# Designing a Nanobody Against an SCP2 Domain Protein

The target was an SCP2 domain-containing protein from the Terrabacteria group, or possibly one domain of it: MLGGLIEANVRARPEKERDFEVLVARVGIFVTDIHEGVTLDFKGGRLVVHNGLRQRRTLTIRADAETVMSLSNLKIGLLGLPVYYDSVGRGVAGKLLRGKLKIDGLLPNVITLNMVTRIFSVQ

The starting binder was a nanobody (VHH): QVQLVESGGGLVQAGGSLRLACIASGRTSSLSLVAWFRQAPGKEREFVAAISMRVNVEYYGESVKGRFTISRDNAKNTVYLQMNRLKPEDTAVYFCAANEDSDAVTDNPESYDFWGQGTQVTVSS

Both chains are numbered sequentially, with no antibody numbering scheme. Every structure and binding effect here was computed rather than measured.

The site on the target combined a helical surface (Gly3, Gly4, Glu7, Val10, Arg11 and Phe20) with a strand running from Leu47 to Asn51, preceded by Gly45 and Arg46 in a loop. In the starting model, the binder's CDR2 and the framework just after it paired with this strand through backbone hydrogen bonds, while several CDR2 side chains reached the helical surface. CDR3 touched target Met1 and Asn51.

Each candidate was made from the best design so far, called the working design, and compared with it.

## CDR2 and CDR3 at the helical surface

The first candidate combined Ser52 to Gly in CDR2 with Val105 to Ala in CDR3, and predicted affinity increased. Ser52 had hydrogen-bonded to target Glu7 and Val105 had rested against target Met1, whereas neither smaller residue held a steady contact. Elsewhere, binder Val55 gained packing with target Val10 and binder Glu58 with target Val48, although other CDR2 contacts were lost. These shifts did not clearly explain the gain, and neither replacement could be credited alone. Both were carried forward.

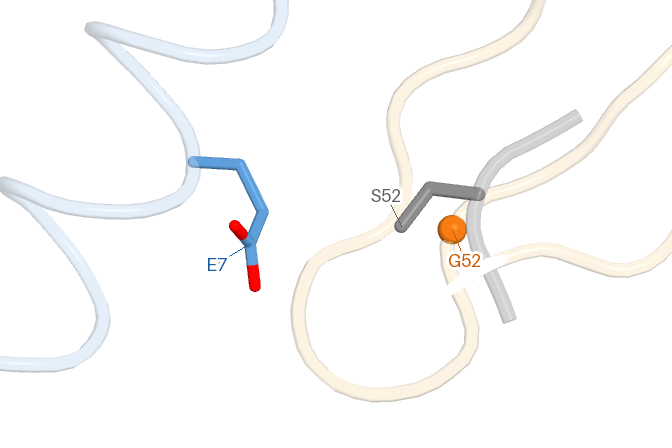
Ser52 to Gly is shown beside target Glu7, with the old side chain in gray, the new residue in orange and the target in blue. These views use one predicted model apiece and draw its polar contacts as dashes; the text goes by what most predictions agree on, which may be fewer bonds.

Arg54 to Tyr in the binder's CDR2, together with Thr106 to Ile in CDR3, left predicted affinity about the same. Tyrosine kept the packing against target Arg11 and removed a close approach of positive charges, while isoleucine lost a glancing contact with target Met1. Binder Lys65 also gained contact with target His50. Relieving the apparent repulsion brought no net benefit in this pair, and it was not kept.

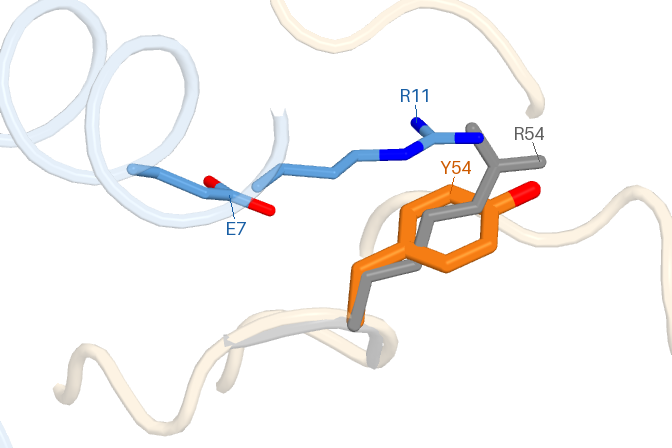
Binder Arg54 to Tyr is shown with target Glu7 and Arg11.

A candidate carrying Val55 to Ile in CDR2 and Thr106 to Glu in CDR3 scored level with the working design. Isoleucine lay against target Glu7, Val10, Arg11 and Phe20, just as valine had, so its extra carbon found no new partner. Glutamate, like threonine, only grazed target Met1. The working design stood.

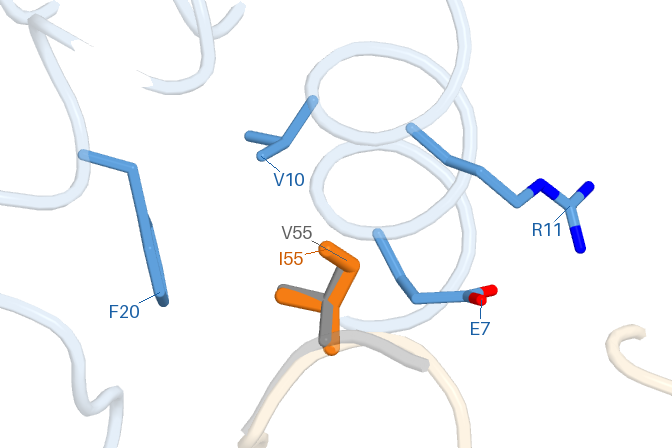
Val55 to Ile is shown among target Glu7, Val10, Arg11 and Phe20.

With Ser102 to Gln in CDR3, predicted affinity hardly moved. Serine had only brushed target Glu7, and the longer glutamine reached target Arg11 to form a hydrogen bond. Such a bond may only just repay the cost of displacing water and fixing a flexible side chain. Serine stayed.

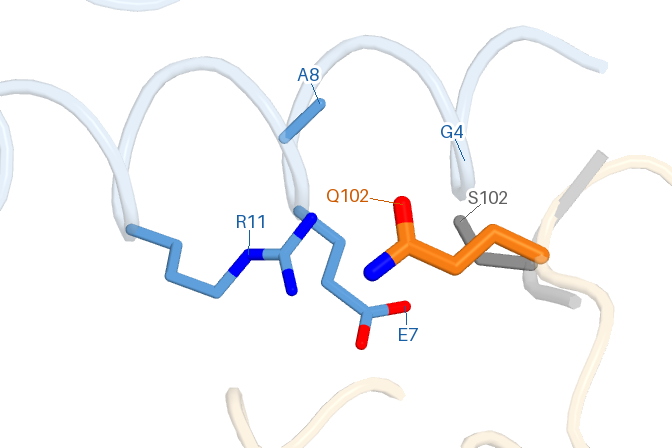
Ser102 to Gln is shown near target Gly4, Glu7, Ala8 and Arg11.

## The strand edge and target Arg46

Glu58 to Ala, in CDR2, made predicted affinity fall sharply. Glutamate had formed a salt bridge with target Arg46 and packed against Val48, while its backbone paired with Leu47 and Val49. The alanine candidate could not be placed reliably on the target. Since alanine can make the same backbone bonds, the loss suggested that the side chain helped hold the strands together. Glu58 was retained.

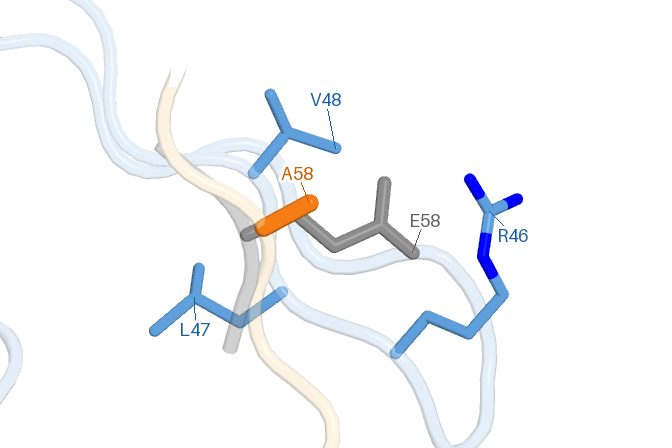
Glu58 to Ala is laid onto the earlier design's pose, beside target Arg46, Leu47 and Val48.

Nearby in CDR2, Asn56 to Asp gave a poorer predicted binder and was dropped. Both residues lay against target Arg46 and made a backbone hydrogen bond with target Leu47. A negative charge near arginine might have seemed attractive, but no salt bridge appeared. The contacts left the decline unexplained.

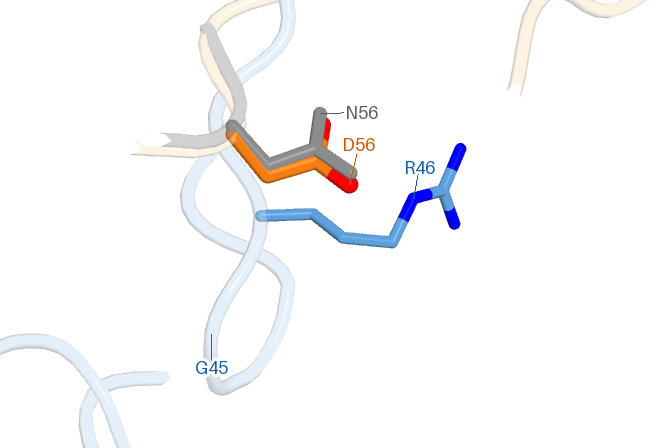
Asn56 to Asp is shown next to target Gly45 and Arg46.

## Around target Glu7

Predicted affinity rose with Leu33 to His in CDR1. Leucine had made no lasting contact, whereas histidine both packed against target Glu7 and hydrogen-bonded to it. That glutamate also gained packing from binder Val57 and a hydrogen bond from binder Tyr59. Unlike leucine, histidine can donate a side-chain hydrogen bond to a carboxylate, which probably suited this spot. His33 joined the working design.

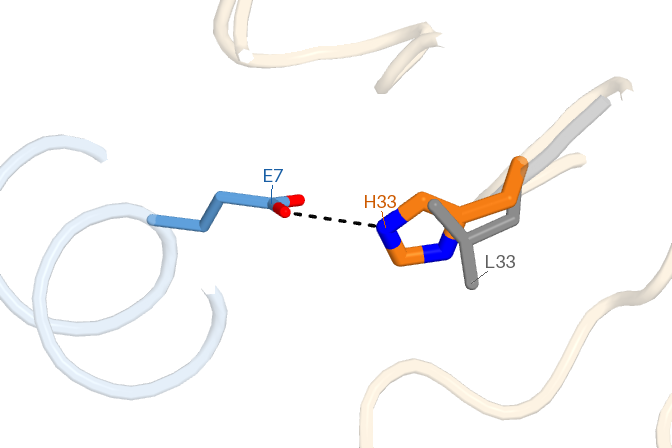
Leu33 to His is shown with target Glu7.

The candidate with Gly52 to Asp in CDR2 scored far below the new working design. Glycine had made only marginal contact with target Glu7, and aspartate yielded no dependable model of the complex. A likely cause was repulsion between neighboring carboxylates, perhaps with crowding. The replacement was discarded.

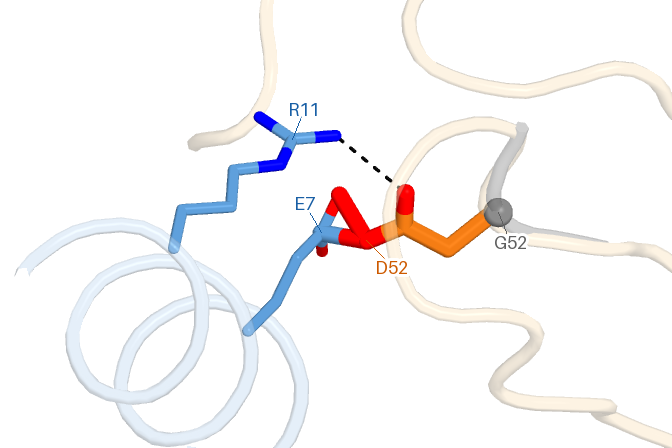
Binder Gly52 to Asp is shown with target Glu7 and Arg11.

## Across CDR2 and out to the periphery

Predicted affinity decreased steeply when Glu58 to Asp was paired with Tyr59 to Asp in CDR2. Glu58 had supplied the salt bridge to target Arg46, and Tyr59 had packed against target Gly3 and Val49 while hydrogen-bonding to Glu7. No trustworthy bound arrangement emerged. Shorter reach at position 58, or the lost ring and added charge at 59, could each have contributed. Neither replacement was kept.

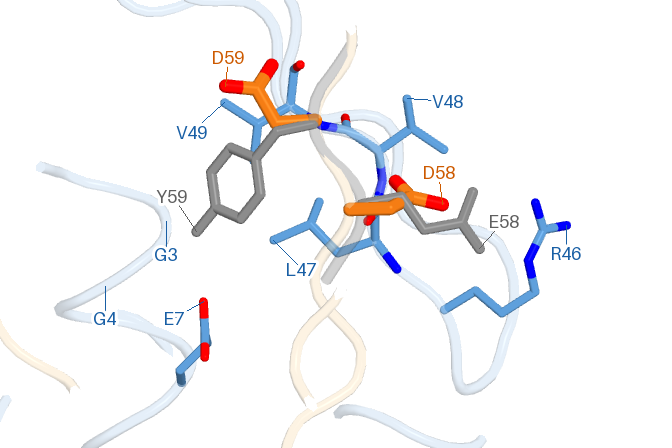
Glu58 to Asp and Tyr59 to Asp are laid onto the earlier design's pose, near target Gly3, Glu7, Arg46 and Val49.

Val55 to Leu with Glu58 to Thr, both in CDR2, was expected to give a much weaker binder. Valine had fitted against the helical surface and glutamate had reached target Arg46, but this candidate's placement was too uncertain to assign contacts. Losing the salt bridge would have matched the alanine result, although leucine's different shape might also have mattered. The working design was unchanged.

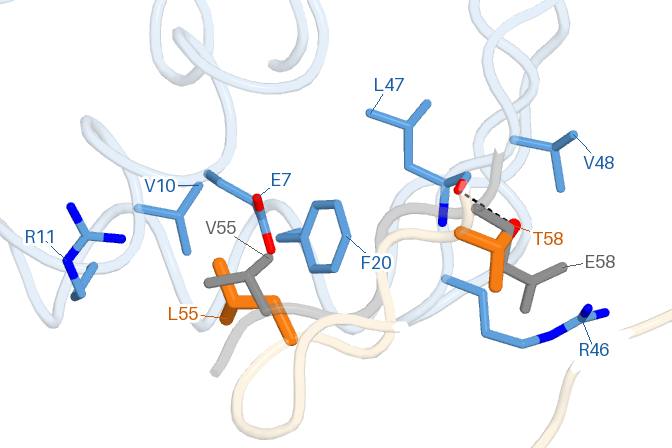
Val55 to Leu and Glu58 to Thr are shown with target residues including Val10, Arg11, Phe20, Arg46 and Val48.

Asn108 to Ser, in CDR3, made no appreciable difference to predicted affinity. Neither side chain engaged the target consistently, which fitted the neutral result. Asparagine remained.

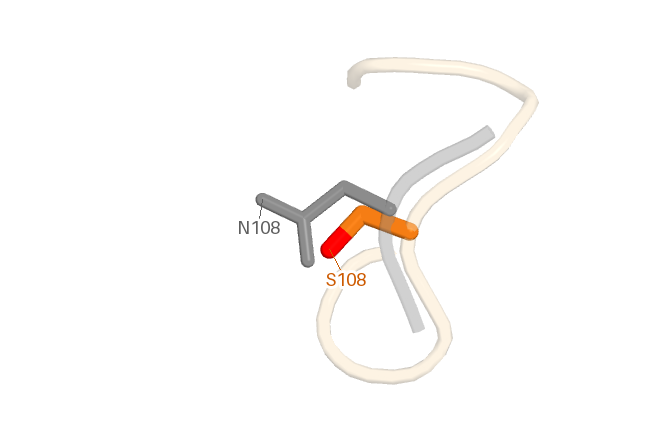
Asn108 to Ser is shown with no target residue close enough to be drawn.

Binder Arg54 to Trp, in CDR2, scored about even with the working design and was not adopted. Tryptophan preserved the packing against target Arg11 without the like charge, while binder Lys65 lost its packing with target His50. As with tyrosine, the result suggested that the neighboring positive charges had cost little.

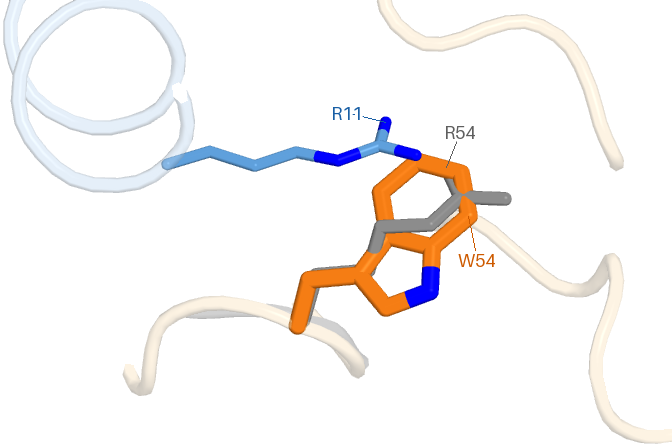
Binder Arg54 to Trp is shown beside target Arg11.

Combining Glu58 to Ile with Tyr59 to Ser in CDR2 produced a far poorer predicted binder. Isoleucine kept the backbone bonds to target Leu47 and Val49 and lay against Arg46 and Val48, but could form no salt bridge. Serine scarcely reached target Val49 and lost tyrosine's contacts with Gly3 and Glu7. Backbone pairing thus seemed insufficient on its own, though the two effects could not be separated. The pair was set aside.

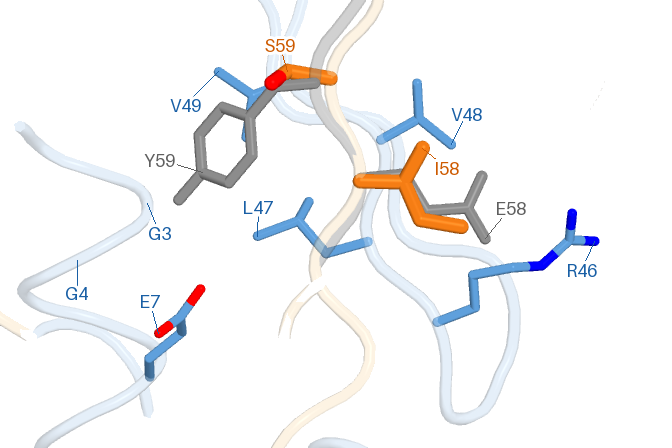
Glu58 to Ile and Tyr59 to Ser are shown with target Gly3, Gly4, Glu7 and Arg46 through Val49.

## Where CDR2 meets the helix

After Val57 to Lys in CDR2, predicted affinity fell a long way. Valine had been tucked against target Glu7 and Leu47, and the lysine candidate had no well-defined binding mode. Although lysine could in principle pair with Glu7, its long, charged side chain probably fitted poorly between helix and strand. Val57 was kept.

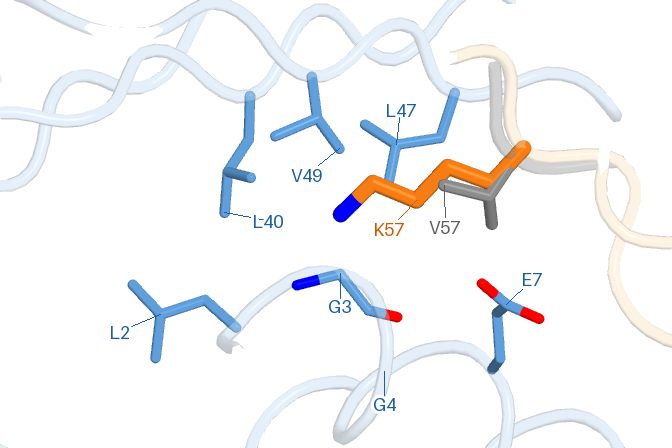
Val57 to Lys is laid onto the earlier design's pose, among target residues including Leu2, Glu7, Leu40, Leu47 and Val49.

Gly52 to Ser, which restored the starting CDR2 residue, increased predicted affinity and was carried forward. Where glycine had only skimmed target Glu7, serine hydrogen-bonded to it. Binder Asn56, Tyr59 and Tyr60 gained hydrogen bonds to the target backbone at Gly45, Gly3 and Val49, respectively, while Val55 lost contact with target Val10. A small, neutral donor appeared to suit this position. The first candidate's gain may therefore have come from Ala105, but that replacement was never tested alone, and His33 may have changed the value of serine.

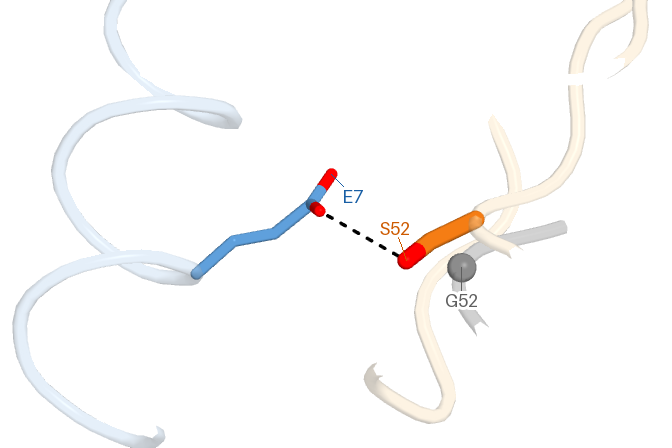
Binder Gly52 to Ser is shown with target Glu7.

## The interface as a whole

The best design overall was: QVQLVESGGGLVQAGGSLRLACIASGRTSSLSHVAWFRQAPGKEREFVAAISMRVNVEYYGESVKGRFTISRDNAKNTVYLQMNRLKPEDTAVYFCAANEDSDAATDNPESYDFWGQGTQVTVSS

It differed from the start only by Leu33 to His and Val105 to Ala. It scored far above the starting nanobody, and its interface was modelled with confidence.

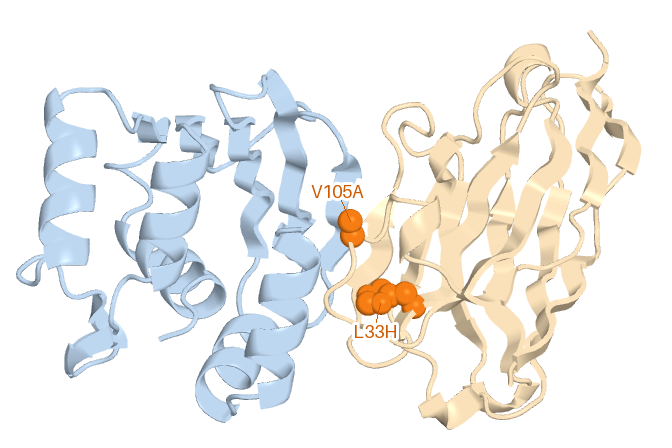
The whole final complex is shown with the target in pale blue, the binder in pale orange and the side chains that differ from the start as orange spheres.

The predictions favored a binder that paired its backbone with the target strand through positions 56, 58 and 60 and offered hydrogen-bond donors to target Glu7 from His33, Ser52 and Tyr59. They preferred glutamate at 58 to reach target Arg46, compact nonpolar valine at 57, and asparagine over aspartate at 56. Tyrosine at 59 looked worth keeping, though it was only replaced alongside Glu58. A branched hydrophobic residue, valine or isoleucine, served at 55, and binder positions 54, 102, 106 and 108 tolerated the replacements tried without benefit. The changes most clearly disfavored were an acid at 52, lysine at 57, and every candidate that gave up Glu58.